# Reading the interface between a minibinder and a dodecin domain

A lysine projects from the helix of the target, a bacterial dodecin domain-containing protein, offering both a greasy stalk to lean on and a charged tip to pair with. Beside it, beta strands display a mixture of small hydrophobic and polar side chains. A 91-residue minibinder was varied against this surface.

Target sequence: MTDHVYRLTEVVGSSETSVDDAIRTAVAKAAQTIRNIEWFQTQEIRGHVEDGAVQHFQVTMKIGFRVD

Starting binder sequence: SEAERQRRFQRAYREVAALFKEAFRERGFEVEVEVDDENGILIASKDERAADVFYDIDKEMRRKLRAIDPEALRAVVFVLFRGPEDPKLNR

Computed backbone of the complex, before any changes:
């Protein structure tokens, strides 16, 4: 049998460091309660700018996981 | 020590977590907020629209956390969860 059931959940990660950190950490935190995470798909990247400098990043993503 | 620094961070995060819950409630959303072992403040909402107010709340909470502990601010990640199968919202 090669068919699987997959579900998506939406997560927003916020980091002062980088988009990468926001994504990696959001996926890691999701993995604390969601098993079989297989992919993520970035939906939106935005951030707060003050005095011409980026202050933090917000990444909205969908996380795909297999339902057993 | 590293242990003392982490305990200080955890105290700051718990204070901010309470402020997070209040800030969402003021905007009409009930959320659950938890602080994890690894500098995460995790927010869960059953109402997908909570994400619409998260930009402003995120900014407010970072300002407050900077006043409490700027080192903890640089280490923290906020994560908002909306649950499985939520429809995508462009609001």
């Amino acid at each position: 049998m090669t068919d699987h059931v997959y579900r998506l959940t939406e997560v927003v990660g916020s980091s002062e460091t980088s988009v990468d950190d926001a994504i990696r950490t959001a996926v890691a935190k999701a993995a604390q309660t969601i098993r079989n995470i297989e992919w993520f798909q970035t939906q939106e990247i935005r951030g707060h700018v003050e005095d011409g400098a980026v202050q933090h990043f917000q990444v909205t993503m969908k996380i795909g996981f297999r339902v057993d | 020590s590293e242990a003392e620094r982490q305990r200080r961070f955890q105290r700051a995060y718990r204070e901010v977590a309470a402020l997070f819950k209040e800030a969402f409630r003021e905007r009409g959303f009930e959320v659950e907020v938890e602080v994890d072992d690894e500098n995460g403040i995790l927010i869960a909402s059953k109402d997908e629209r909570a994400a619409d107010v998260f930009y402003d709340i995120d900014k407010e909470m970072r300002r407050k956390l900077r006043a409490i502990d700027p080192e903890a601010l640089r280490a923290v990640v906020f994560v908002l969860f909306r649950g499985p199968e939520d429809p995508k919202l462009n609001r």

All structures and outcomes here are model predictions, untested by experiment.

In the starting design, the binder's Asp36, Glu38 and Leu42 gathered around that lysine, target Lys29. The binder's third strand paired with the target backbone at Val12 and Ser14, while its second helix lay across the target's sheet. Each mutant was made from the best design so far and compared with it.

## 1. Arg62 to Val

Changing Arg62 to Val in the binder's second helix had a strongly negative predicted effect. The arginine had hydrogen-bonded to both the backbone and side chain of target Ser14 while resting against target His56. Valine kept only the histidine contact, and the binder shifted. A short, nonpolar side chain cannot replace those bonds, which probably explains why new contacts elsewhere did not compensate.

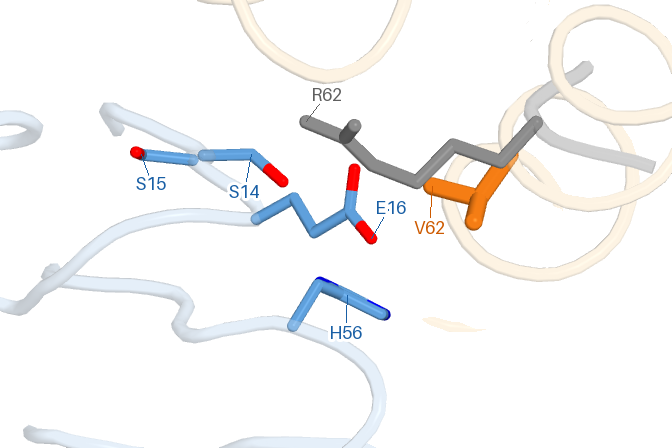
Binder Arg62 to Val, with the old side chain in gray, the new one in orange, and target Ser14, Ser15, Glu16 and His56 in blue. The close-ups each come from a single predicted structure, whose polar contacts are dashed; the text counts only contacts that most of the models share.

## 2. Phe54 to Tyr, Phe78 to Met and Glu85 to Pro

The mutant combining Phe54 to Tyr, Phe78 to Met and Glu85 to Pro ranked far worse. Binder Phe54, in the second helix, had covered target Val12, Ser14 and Gln58, and Phe78, in the third strand, had paired with target Ser14. The binder's loop residue Glu85 had no lasting partner. No reliable bound arrangement emerged, so although disturbing two interface rings is a plausible cause, no single mutation could be blamed.

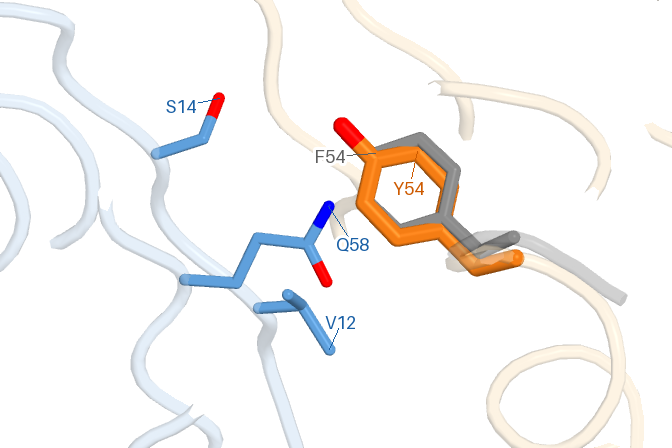
Binder Phe54 to Tyr beside target Val12, Ser14 and Gln58.

## 3. Leu73 to Lys

Predicted affinity was much lower after Leu73 to Lys, in the binder's third helix. Leucine had rested against target Glu16, so a positive charge might have seemed a natural fit, yet the mutant could not be placed on the target with confidence. The leucine may have helped support the binder's own fold, but the contacts did not settle this.

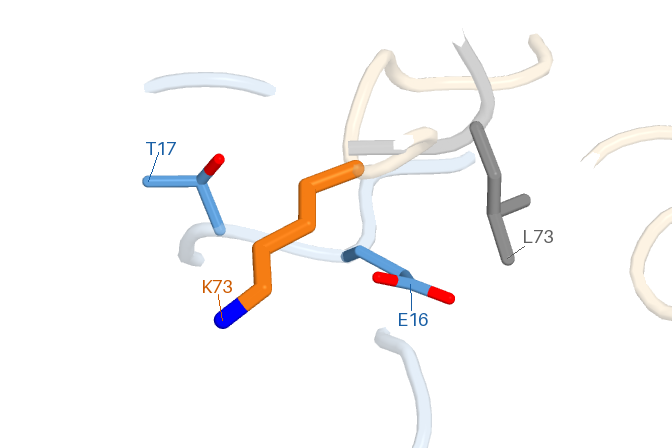
Binder Leu73 to Lys near target Glu16 and Thr17, with the mutant overlaid on the earlier design's pose.

## 4. Arg82 to Pro

Arg82 to Pro, in the loop following the binder's third strand, was predicted to be advantageous. Arginine had only grazed target Thr9 and Glu10, whereas proline settled against Thr9. Elsewhere, binder Tyr55 gained contact with target Arg46, and binder Phe54 lost contact with target Ser14. A smaller, uncharged residue may fit more easily where the strand ends. This mutation was carried forward.

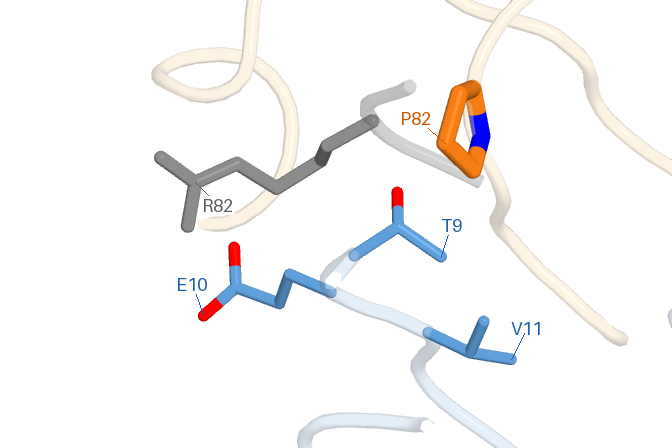
Binder Arg82 to Pro alongside target Thr9, Glu10 and Val11.

## 5. Asp36 to Gly, Phe78 to Pro and Asn90 to Gln

Together, Asp36 to Gly, Phe78 to Pro and Asn90 to Gln were predicted to be severely damaging. Asp36, in the binder's first strand, had formed a salt bridge with target Lys29, while Asn90, near the binder's end, had merely brushed target Thr33. The mutant gave no trustworthy complex. Glycine removes the charge, and proline lacks the amide hydrogen used in strand pairing, so it could have disrupted the pairing of binder position 78 with target Ser14. Neither explanation was tested alone.

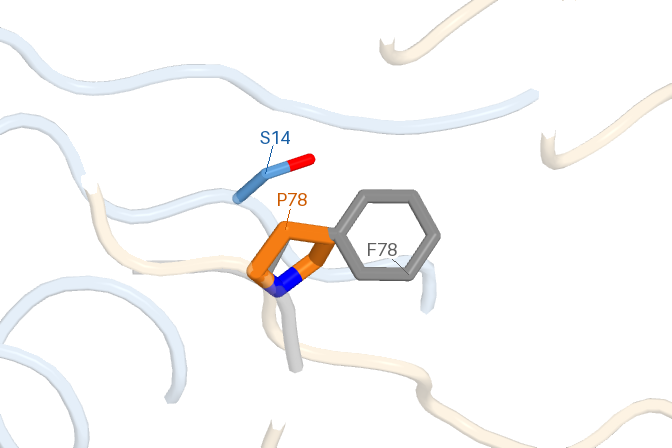
Binder Phe78 to Pro opposite target Ser14.

## 6. Tyr55 to Gln, Leu73 to Tyr and Phe81 to Tyr

With Tyr55 to Gln, Leu73 to Tyr and Phe81 to Tyr, the binder was far inferior by the score. In its second helix, Tyr55 had leaned on target Arg46 and His48; glutamine hydrogen-bonded to the former but left the latter. Binder Tyr73 still touched target Glu16 and added a bond to the backbone of target Gln55, while binder Tyr81 stayed against target Val11. Extra hydrogen bonds were thus no guarantee of improvement, perhaps because polar groups must shed water to make them. The individual effects remained unresolved.

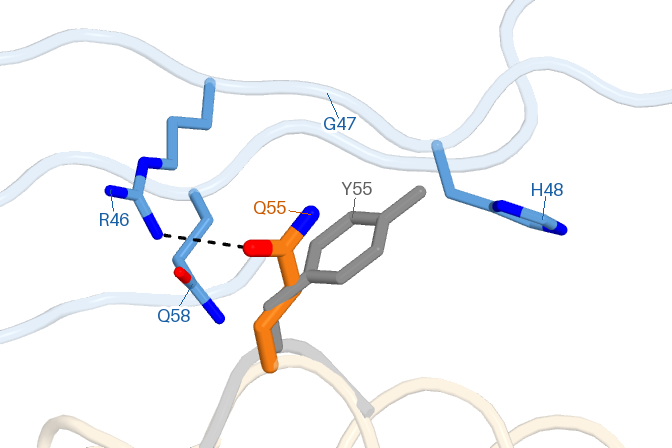
Binder Tyr55 to Gln with target Arg46, Gly47, His48 and Gln58.

## 7. Pro82 to Leu

Pro82 to Leu left the ranking about the same. Where the binder's proline had touched target Thr9, leucine lay against target Glu10 and made a backbone hydrogen bond with it. Since both residues served similarly, the earlier gain may have owed more to replacing arginine than to proline's rigidity. Proline was retained.

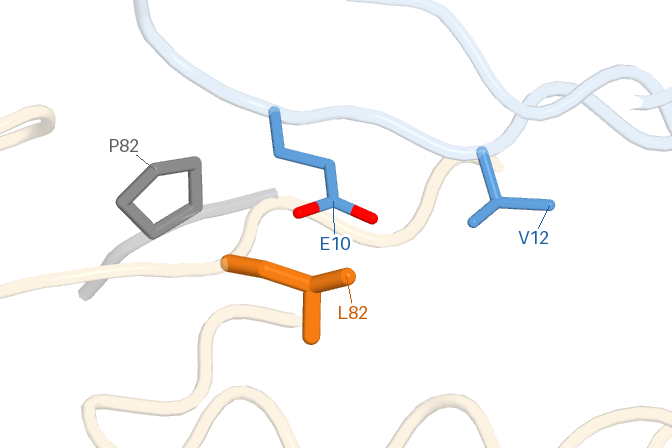
Binder Pro82 to Leu near target Glu10 and Val12, with the old binder overlaid on the new pose.

## 8. Phe54 to Leu, Asp58 to Glu and Phe78 to Val

The combination of Phe54 to Leu, Asp58 to Glu and Phe78 to Val gave much lower predicted affinity. Binder Leu54 kept target Val12 but lost Gln58, and binder Glu58 kept a hydrogen bond to target Ser14 but also lost Gln58. Binder Val78 paired with target Val12 instead of Ser14, and the shifted binder gave up the salt bridge from its Glu38 to target Lys29. This suggests that the strand slipped out of register, although the mutation responsible was not isolated.

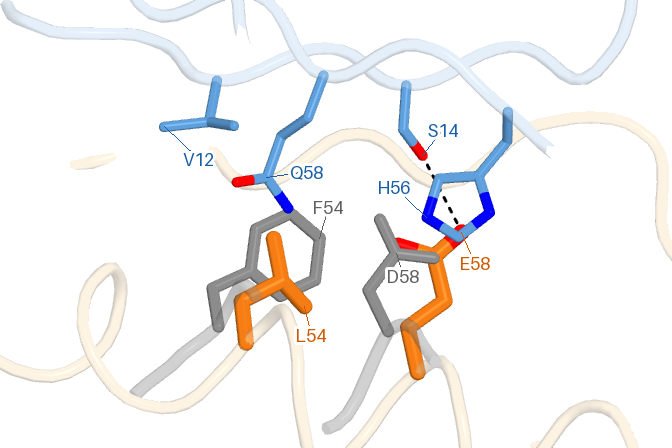
Binder Asp58 to Glu and Phe54 to Leu facing target Val12, Ser14, His56 and Gln58.

## 9. Lys59 to Arg

In the binder's second helix, Lys59 to Arg was predicted to be tolerated, with no clear gain. Both long, positively charged side chains rested on target His48, apparently doing the same job. The best design so far kept its lysine.

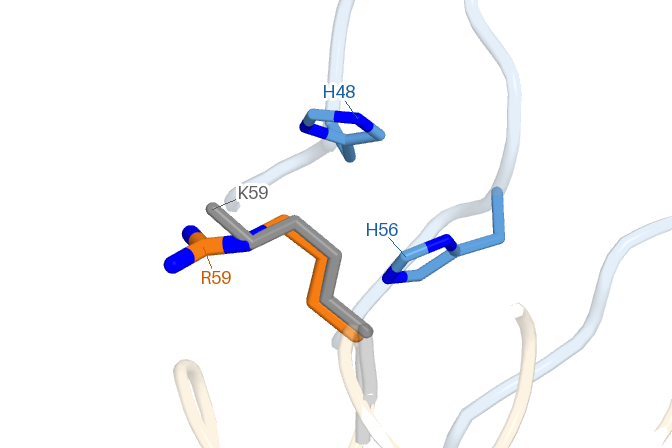
Binder Lys59 to Arg next to target His48 and His56.

## 10. Val77 to Asp, Glu85 to Asn and Asp86 to Arg

The joint predicted effect of Val77 to Asp, Glu85 to Asn and Asp86 to Arg was positive. In the binder's third strand, valine had simply touched target Thr25. Aspartate preserved that contact and hydrogen-bonded to target Ser15 and Thr25, despite the nearby negative charge of target Asp21. In the binder's final loop, previously without steady contacts at either position, Asn85 skimmed target Thr9 and Arg86 found no partner.

Binder Arg62 also gained a salt bridge to target Glu16, while binder Pro82 left target Thr9. A carboxylate suits serine and threonine hydroxyls, making Asp77 an appealing explanation, but the credit belonged to the set. All three mutations were carried forward.

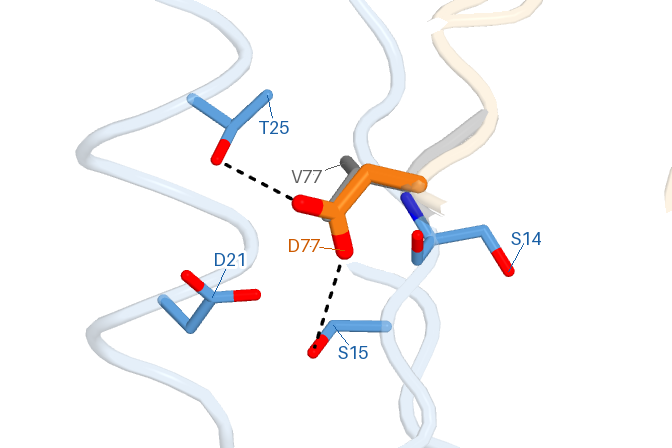
Binder Val77 to Asp among target Ser14, Ser15, Asp21 and Thr25.

## 11. Ser1 to Gly

Predicted affinity was essentially unchanged by Ser1 to Gly. Neither residue, at the binder's amino terminus, made persistent contact with the target, so there was probably little to gain or lose. Serine stayed.

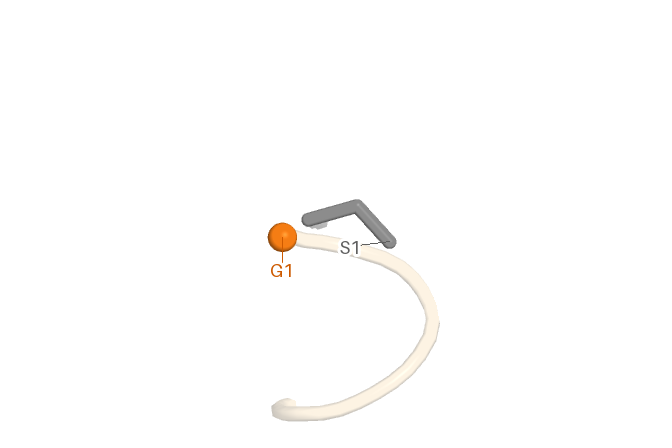
Binder Ser1 to Gly, with no target residue near enough to be drawn.

## 12. Phe54 to Glu, Leu80 to Met and Phe81 to His

A mutant carrying Phe54 to Glu, Leu80 to Met and Phe81 to His ranked far worse. Binder Phe54 and Leu80 had both covered target Val12, with Leu80 also bonding to its backbone, and binder Phe81 had nestled against target Val11, Lys29 and Ala30. Afterward, the binder's placement was uncertain. Bringing charge and polarity into this largely hydrophobic patch was a likely cause, though the three changes could not be separated.

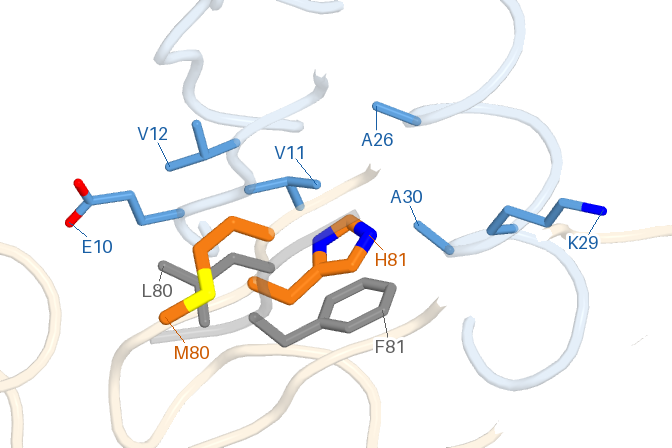
Binder Leu80 to Met and Phe81 to His, overlaid on the earlier design's pose, with target Glu10, Val11, Val12, Ala26, Lys29 and Ala30.

## 13. Asp58 to Ser

Asp58 to Ser made the binder inferior by the score. From the second helix, aspartate had hydrogen-bonded to target Ser14 and Gln58 and pressed against target His56. Serine scarcely reached the first two, and the salt bridge between binder Arg66 and target Glu16 also disappeared. Polarity alone seemed insufficient here, as a short hydroxyl probably could not span the partners that the carboxylate had linked.

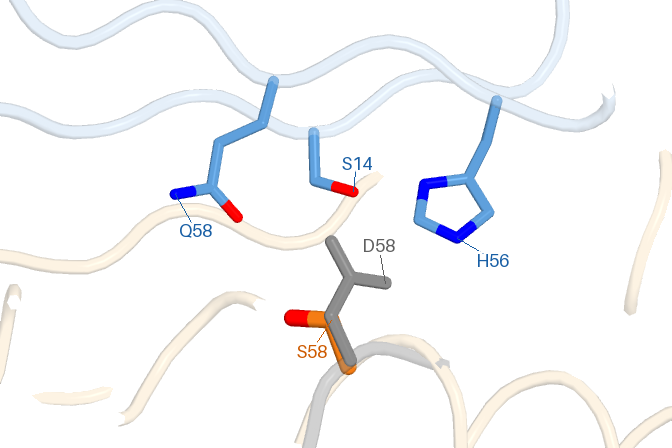
Binder Asp58 to Ser beside target Ser14, His56 and Gln58.

## 14. Gly40 to Ala

Predicted affinity was higher with Gly40 to Ala, in the binder's second strand. Both residues made only glancing contact with target Lys29, and some contacts elsewhere were lost, including that of binder Val79 with the same lysine. The interface therefore did not explain the gain; alanine may have steadied the binder by limiting backbone flexibility. This mutant became the best design so far.

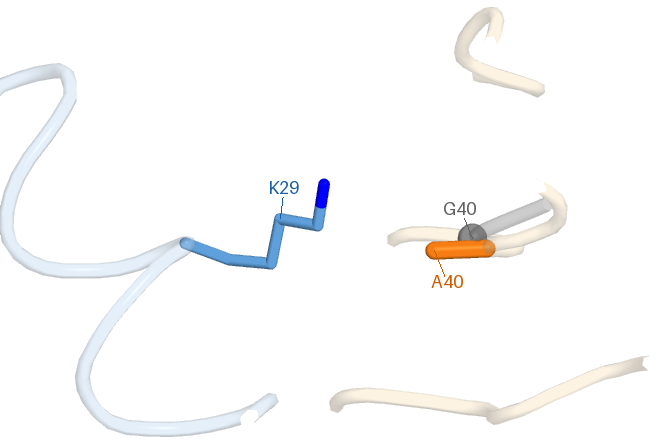
Binder Gly40 to Ala near target Lys29.

## 15. Ala51 to Arg

The predicted effect of Ala51 to Arg, in the binder's second helix, was neutral. Alanine had hardly reached target Glu10 and Arg46, whereas arginine lay against target Glu10, Val12 and Thr60 and formed a salt bridge with Glu10. The cost of immobilizing and dehydrating a long, charged side chain may have cancelled the benefit. Alanine was kept.

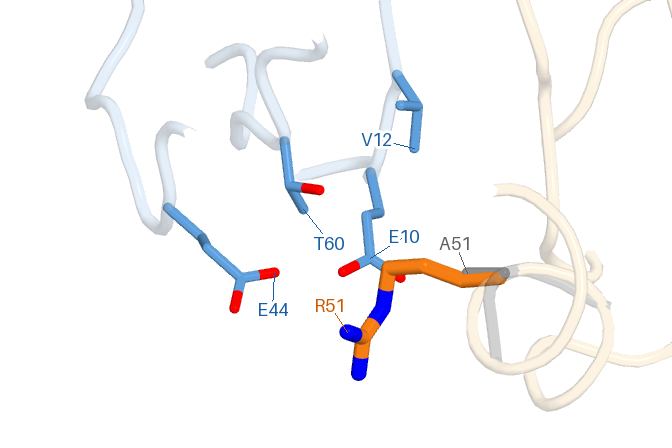
Binder Ala51 to Arg with target Glu10, Val12, Glu44 and Thr60.

## 16. Leu42 to Ile

Leu42 to Ile, in the binder's second strand, ranked about level with the best design so far. Either isomer lay against target Lys29, suggesting that its stalk accepts both hydrophobic shapes. Binder Val79 regained contact with that lysine, while binder Glu48 approached the like charge of target Glu10. The mutation was not carried forward.

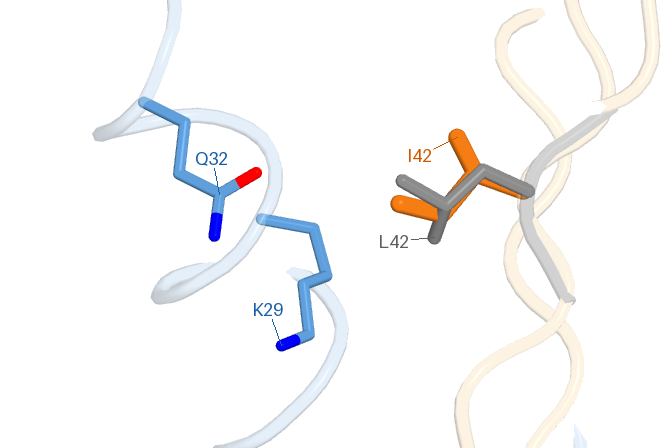
Binder Leu42 to Ile beside target Lys29 and Gln32.

## The resulting design and what the target wants

The best design overall was mutant 14, which ranked far better than the start. It carried Gly40 to Ala, Val77 to Asp, Arg82 to Pro, Glu85 to Asn and Asp86 to Arg, and its interface was predicted with confidence.

Final binder sequence: SEAERQRRFQRAYREVAALFKEAFRERGFEVEVEVDDENAILIASKDERAADVFYDIDKEMRRKLRAIDPEALRAVDFVLFPGPNRPKLNR

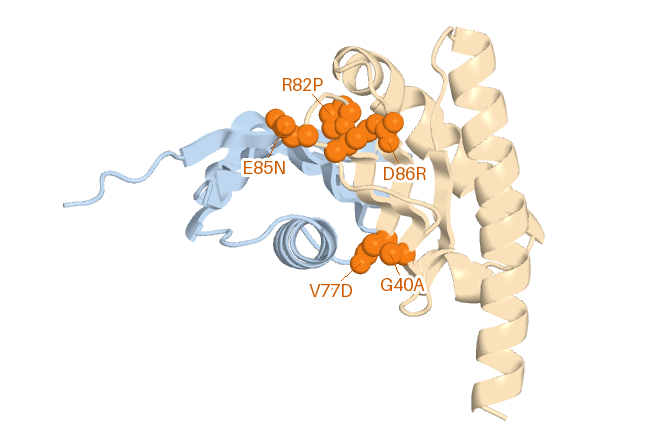
The whole final complex, with the target in pale blue, the binder in pale orange and side chains that differ from the start as orange spheres.

The predictions favored a binder strand paired with target Ser14 and Val12 through Phe78 and Leu80, with hydrophobic support from binder Phe54, Val79 and Phe81. Around target Ser14, they favored polar groups with sufficient reach, namely binder Asp58 and Arg62, and beside target Glu16 they preferred Leu73 to lysine. Single mutations supported these last three choices. Target Lys29 remained between the acidic binder residues Asp36 and Glu38, with leucine or isoleucine acceptable at binder position 42.

Toward the binder's edges, the predictions favored alanine over glycine at position 40, proline or leucine over arginine at 82 and, as part of a combined change, aspartate at 77. They argued against shortening binder Asp58 or Arg62, and against combinations that replaced its aromatic interface residues, all of which ranked far worse. Added contacts alone did not reliably raise predicted affinity.